# Shaping an antibody against a terminase small subunit

The surface our binder covers is a patch of helices and a connecting loop on the terminase small subunit from Pseudomonadota. The helices offer alanines and larger hydrophobic side chains, while the loop region presents charges and backbone groups.

Here is the target: MRPRNEEASMLSRELDILMGERQRLLEVVGAAAALIASLDSRALPPTAVKSADLVATSINALSDETLRDALAAVRAEIEDGEPDDGEREGERVVSH

And here is our starting antibody Fv: VH: QVQLVQSGAEVKKPGASVKVSCKASGYFFLLHAMHWVRQAPGQGLEWMGEIQISLGKTNYNEKFKSRVTMTRDTSTSTVYMELSSLRSEDTAVYYCARGSMSGSLDLWGQGTTVTVSS VL: DIQMTQSPSSLSASVGDRVTITCRASQGVYDYFAWYQQKPGKAPKLLIYSISSLQTGVPSRFSGSGSGTDFTFTISSLQPEDIATYYCQQGRSIPLTFGQGTKLEIK

Backbone model:
């Protein structure tokens, strides 16, 4: 029998990897949603239309929870790059 | 459930205005334009205009441009179409429809009957 | 404006028949072209988008083809539930325009 702490450590490491990958995918999804939402569909080059439609339909197929997480991930990126003006300190943000 | 639910039937006199609502659910409201299409009794489909939800940008059919206003409320996922100076010829079923990037209308509301009679 | 002309305006066919409806645009519309089905008292339903792509949930007996200005809608084997009016539509230019419709009836 292998030691119990080695199994827990391997599982914890695998979970960290998967959570990191999930976070990066959420950022891509959130950025894609923001991009598509900002587009005037009449201004798309004809060659981009099928891909843009696929992005939109794929995003609409996500659960409400996943889409909310993706949009939150994009907001966190934007807030890191902007100065705060009078922001109230409150609750800790969960790190990824 | 992905759907568009419109406000109820309206009876109006000539010269009045009507405002029809269209509430979206089950998809990301900001990704799409919302279109309005009407159908007079026994007639075909007539496009009235669109609103790009995120931008708030409107494009109207020139036939209606002086009388139509389309707006949206992103907090309630609702689009509105107002048609003023109503005439008997405006008697129709009014549909909201979600636009795709390919220029098709892939999701339709149930329709709102507007009757204009003296 | 881009005019959309459907042919025929009405059509009678028997269950099991192959049905063909054509639509001509007054100018090129690229792939911004769709077909709709409308049953009495109901909203239109998208069947085919981008000329030949089947919308999710649409039976495979429905198909579309064409290019440029000339487009064809086909029902390979007519079913009783296919009684409806069918519309073509271009989405390239505002105003979006529809064909005048084709009323399909069962003999």
């Amino acid at each position: 029998m292998r030691p119990r702490n080695e199994e827990a450590s391997m599982l914890s490491r695998e979970l960290d990897i998967l959570m990191g990958e999930r976070q990066r995918l959420l950022e891509v999804v959130g950025a894609a949603a923001a991009l598509i939402a900002s587009l005037d569909s009449r201004a798309l080059p004809p060659t981009a239309v099928k891909s843009a439609d696929l992005v939109a339909t794929s995003i609409n197929a996500l659960s409400d929870e996943t889409l909310r997480d993706a949009l939150a991930a994009v907001r966190a990126e934007i807030e890191d790059g902007e100065p705060d003006d009078g922001e109230r300190e409150g609750e800790r943000v969960v790190s990824h | 459930q992905v759907q568009l639910v419109q406000s109820g039937a309206e009876v109006k006199k000539p010269g009045a205005s009507v405002k029809v609502s269209c509430k979206a659910s089950g998809y990301f409201f900001l990704l799409h334009a919302m279109h309005w299409v009407r159908q007079a009794p026994g007639q075909g489909l007539e496009w009235m205009g669109e609103i790009q939800i995120s931008l708030g940008k409107t494009n109207y059919n020139e036939k209606f441009k002086s009388r139509v206003t389309m707006t949206r409320d992103t907090s309630t996922s609702t689009v509105y179409m107002e048609l003023s100076s109503l005439r008997s010829e405006d008697t129709a079923v009014y549909y909201c429809a979600r636009g795709s990037m390919s220029g098709s209308l892939d999701l339709w509301g149930q329709g709102t009957t507007v009757t204009v009679s003296s | 404006d881009i005019q959309m002309t459907q042919s025929p305006s009405s059509l009678s066919a028997s269950v099991g028949d192959r049905v063909t409806i054509t639509c001509r645009a007054s100018q090129g519309v690229y792939d911004y072209f769709a077909w709709y089905q409308q049953k009495p008292g109901k909203a239109p339903k998208l069947l085919i988008y981008s000329i030949s792509s089947l919308q999710t949930g649409v039976p495979s007996r429905f198909s579309g083809s064409g290019s440029g200005t000339d487009f064809t809608f086909t029902i390979s084997s007519l079913q009783p539930e296919d009684i409806a009016t069918y519309y073509c539509q271009q989405g390239r230019s505002i105003p979006l325009t529809f064909g005048q419709g084709t009323k399909l009836e069962i003999k």

Every structure and binding outcome here is a computational prediction, and none comes from an assay. Binder residues carry HC or LC, for heavy or light chain; the others belong to the target. Numbering is sequential along each chain.

Initially, HC L31 nestles among A33, I36, A37, A56 and I59, HC F28 lies against L67 and L71, and HC E50 forms a salt bridge with R42. We compare each candidate with the parent sequence, the best design so far.

## HC F to I at position 28 and M to L at 101

The calculation strongly disfavors this candidate. In the parent sequence, HC F28 covers two leucines and HC M101 touches L44, A52 and D53. Branched replacements may fit poorly, but no reliable pose emerges to tell us.

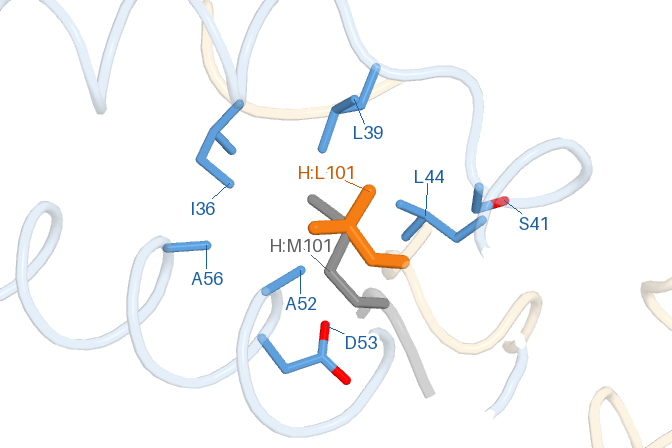
HC M to L at position 101 near L44, A52 and D53, with the old side chain gray, the new orange and target residues blue. Throughout, dashed lines are the polar contacts of just the one model drawn; only those that persist from model to model count as bonds in the text.

## HC Y to F at position 27 and F to K at 28; LC Y to R at 32 and I to T at 94

The calculation is essentially indifferent, so we keep the parent sequence. HC K28 trades L71 for a salt bridge with D64, and LC R32 trades V49 for hydrogen bonds to the S41 and L44 backbones. HC K57 loses its bridge to D40. Gains and losses may cancel.

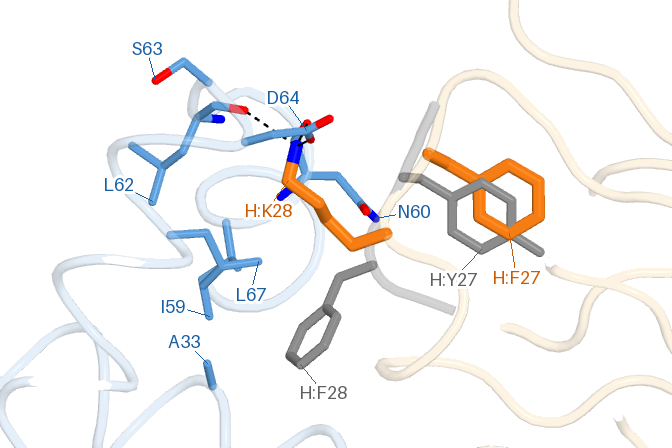
HC Y to F at position 27 and F to K at 28, near N60 and D64.

## HC F to T at position 28, S to R at 54 and L to F at 55; LC L to W at 96

This combination is heavily disfavored. It removes the ring covering L67 and L71 and enlarges side chains beside A37, S38 and R42. Without a dependable structure, crowding is only a guess.

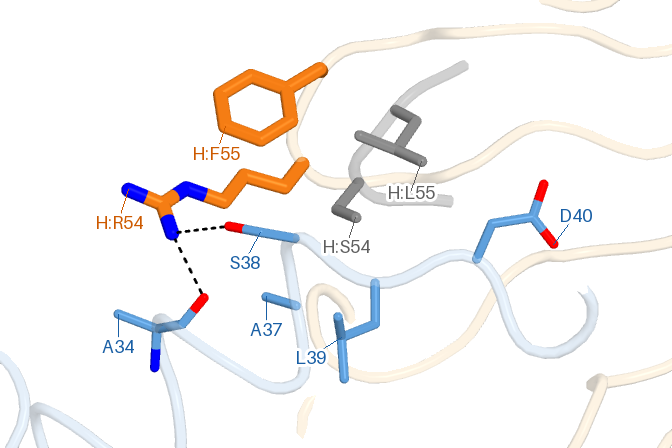
HC S to R at position 54 and L to F at 55, near A37 and S38.

## HC Y to H at position 27 and S to D at 102; LC Y to I at 32 and R to W at 92

Here the calculation is strongly unfavorable. HC Y27 originally touches N60, and LC Y32 touches V49. HC D102 might repel nearby D53, but the pose is too uncertain to say.

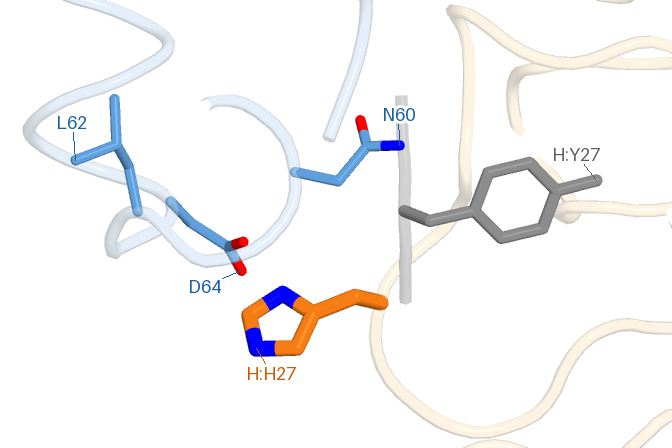
HC Y to H at position 27, near N60.

## HC L to S at position 30, E to Y at 50 and R to H at 98; LC I to D at 94

This candidate is sharply disfavored and has no trustworthy pose. R42 loses both its acidic partner, HC E50, and its hydrophobic neighbor, LC I94, which plausibly contributes.

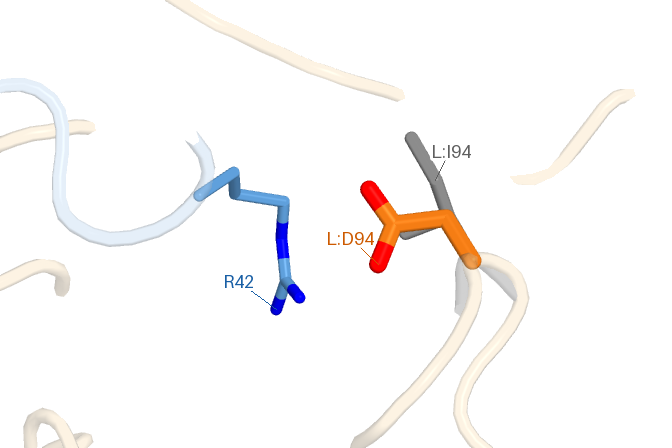
LC I to D at position 94 beside R42, overlaid on the earlier pose.

## HC F to V at position 28, E to F at 50 and S to R at 100; LC Y to H at 32

The calculation disfavors this set. In a shifted pose, HC R100 gains a salt bridge with D53, but HC F50 cannot pair with the charge of R42, and the short HC V28 misses L67 and L71. Those losses may outweigh the gain.

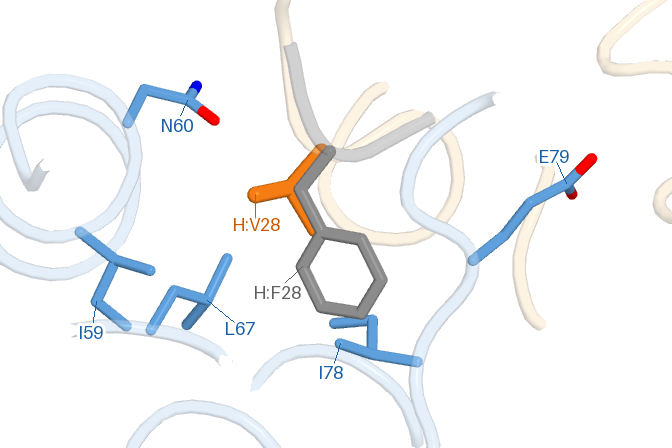
HC F to V at position 28 near N60 and L67, with the old binder overlaid on the new pose.

## HC F to Y at position 28; LC G to E at 91

This pair is favored and becomes the parent sequence. HC Y28 keeps L67, L71 and its backbone hydrogen bond to N60, and adds A33. LC E91 preserves a backbone bond to R42, while LC R92 gains one. Broader aromatic packing may help, though neither substitution is tested alone.

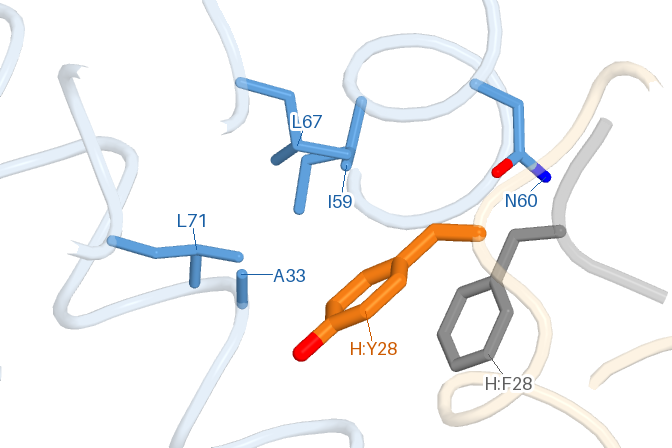
HC F to Y at position 28, near A33, L67 and L71.

## HC M to P at position 101; LC Y to R at 30

These substitutions are disfavored. HC P101 picks up A56 but loses I36, L44 and its backbone hydrogen bonds, consistent with proline's short reach and missing amide hydrogen. LC R30 gives up the target's V94 and only grazes P46.

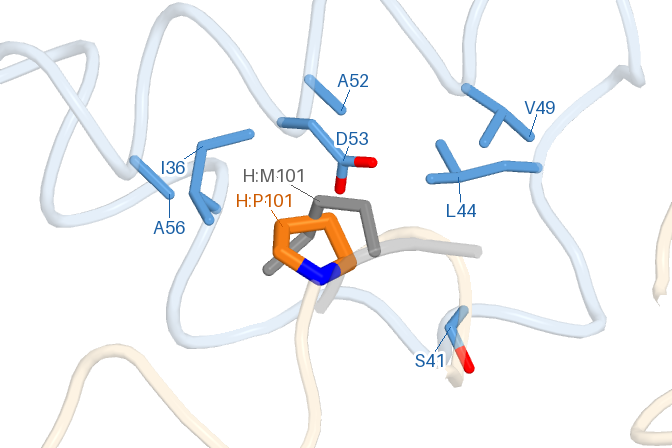
HC M to P at position 101, near I36, L44 and D53.

## HC A to W at position 33; LC Y to F at 32

The calculation disfavors this pair. HC W33 reaches D40, where alanine has no steady contact, but HC L55 loses S38 and D40. Lacking a hydroxyl, LC F32 drops the hydrogen bond to the target's V93 backbone, and LC E91 releases R42.

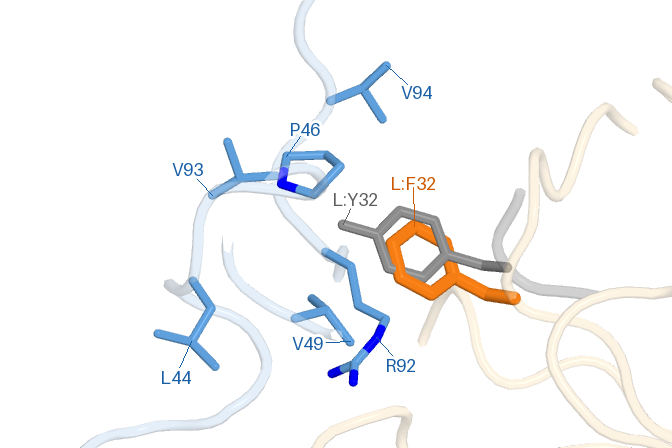
LC Y to F at position 32, near the target's R92 and V93.

## HC Y to D at position 27, L to F at 31 and S to G at 54; LC R to E at 92

This candidate is disfavored by a wide margin. HC F31 exchanges A56 for L67, HC G54 loses the hydrogen bond to A37, and HC Y28 loses A33 and its bond to N60. The bulkier ring may be displacing the loop.

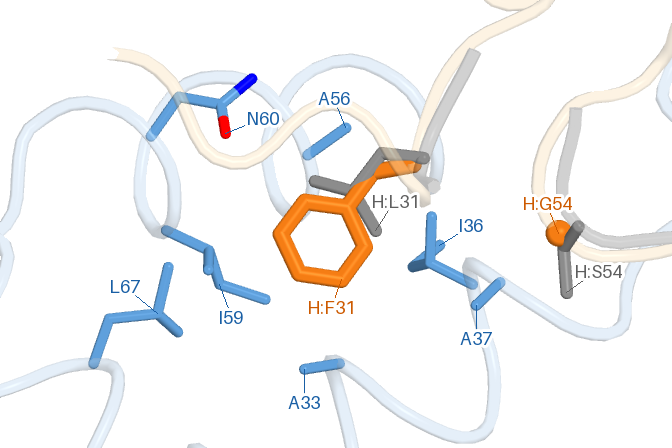
HC L to F at position 31 and S to G at 54, near A37 and I59.

## HC Y to K at position 28; LC Y to K at 30, S to W at 53 and R to N at 92

The calculation comes out against this set. HC K28 again pairs with D64 but abandons A33 and L71. LC W53 reaches K50, while LC N92 loses the bond to R42. The new contacts apparently fail to compensate.

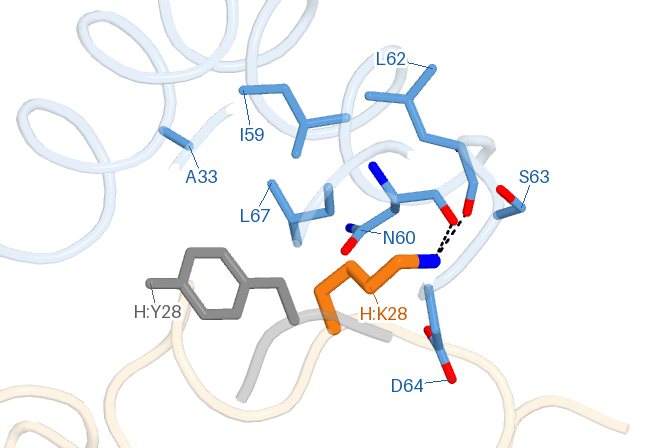
HC Y to K at position 28, near D64 and L67.

## HC L to G at position 30, Q to F at 52 and R to S at 98; LC Y to L at 30

This combination is strongly disfavored, with no credible pose. The three original HC residues only brush the target, and LC Y30 touches the target's V94, so the contacts explain little.

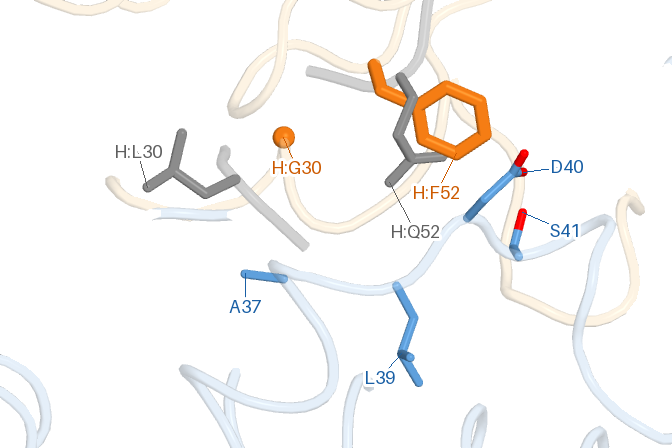
HC L to G at position 30 and Q to F at 52, near A37 and L39, overlaid on the earlier pose.

## HC Y to F at position 28, L to F at 30 and A to W at 33; LC I to V at 94

The calculation disfavors this candidate. HC F30 takes over A33 and L71 from HC position 28, and HC W33 bonds to the L39 backbone. However, HC L31 loses A37 and A56, and the smaller LC V94 scarcely reaches R42.

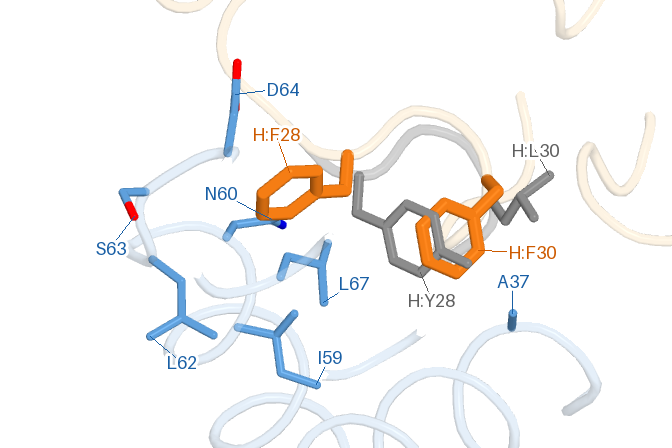
HC Y to F at position 28 and L to F at 30, near A37 and L67.

## HC A to W at position 33; LC Y to R at 30, Y to F at 32 and E to G at 91

Favored by the calculation, this candidate becomes the parent sequence. In a shifted pose, HC W33, HC Q52 and LC R30 hydrogen-bond to the target backbone, and LC F32 rests against R42 and V49. LC G91, restored from the start, loses the bond to R42.

Notice that the other three substitutions have all appeared in disfavored candidates. Their value seems to depend on context, and none earns the credit alone.

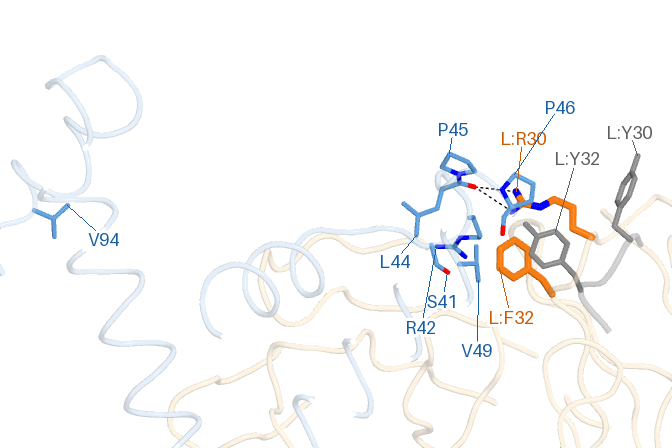
LC Y to R at position 30 and Y to F at 32, near L44, P46 and V49.

## HC L to F at position 31 and S to N at 54

This pair is disfavored. HC N54 preserves serine's contacts with A37, whereas HC F31 trades I36 and A56 for A37 and L67, and HC Y28 loses L71. Leucine probably fits this hollow better than a rigid ring.

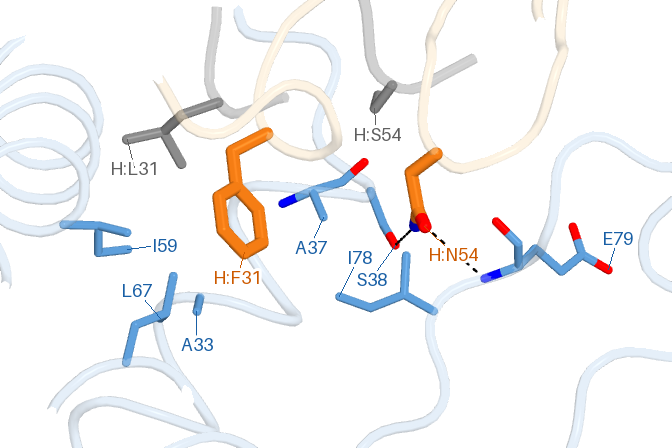
HC L to F at position 31 and S to N at 54, near A37 and I59.

## What this target wants

Our best design overall is: VH: QVQLVQSGAEVKKPGASVKVSCKASGYYFLLHWMHWVRQAPGQGLEWMGEIQISLGKTNYNEKFKSRVTMTRDTSTSTVYMELSSLRSEDTAVYYCARGSMSGSLDLWGQGTTVTVSS VL: DIQMTQSPSSLSASVGDRVTITCRASQGVRDFFAWYQQKPGKAPKLLIYSISSLQTGVPSRFSGSGSGTDFTFTISSLQPEDIATYYCQQGRSIPLTFGQGTKLEIK

It carries HC Y28, HC W33, LC R30 and LC F32, and the calculation strongly favors it over the start, with a confidently predicted interface.

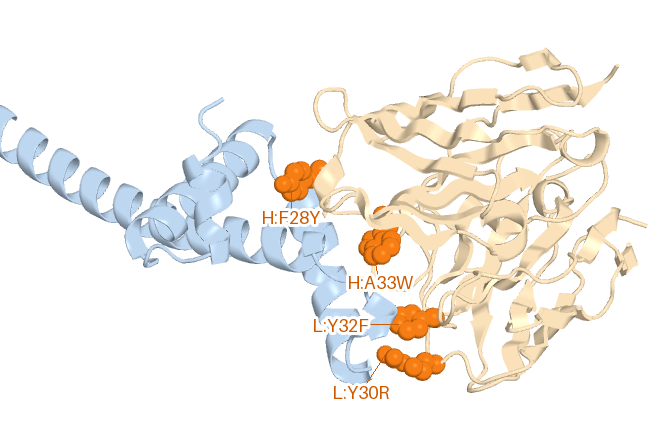
The final complex, target pale blue and binder pale orange, with side chains that differ from the start as orange spheres.

On the helices, the predictions favor an aromatic HC Y28 over A33, L67 and L71, an aliphatic HC L31 against I36 and A56, and a flexible HC M101 beside A52 and D53. HC H32 supplies a hydrogen bond to N60, and the acidic HC E50 pairs with R42.

Around the loop, they favor side chains that hydrogen-bond to the target backbone: HC S54 to A37, HC Q52 to A37 and S38, HC W33 to L39, and LC R30 to L44. An aromatic LC F32 covers R42 and V49.

They argue against phenylalanine at HC 31, leucine or proline at HC 101, small branched residues at HC 28, and aromatics in place of HC E50. Each of those substitutions arrives with others, so treat these warnings as inferences.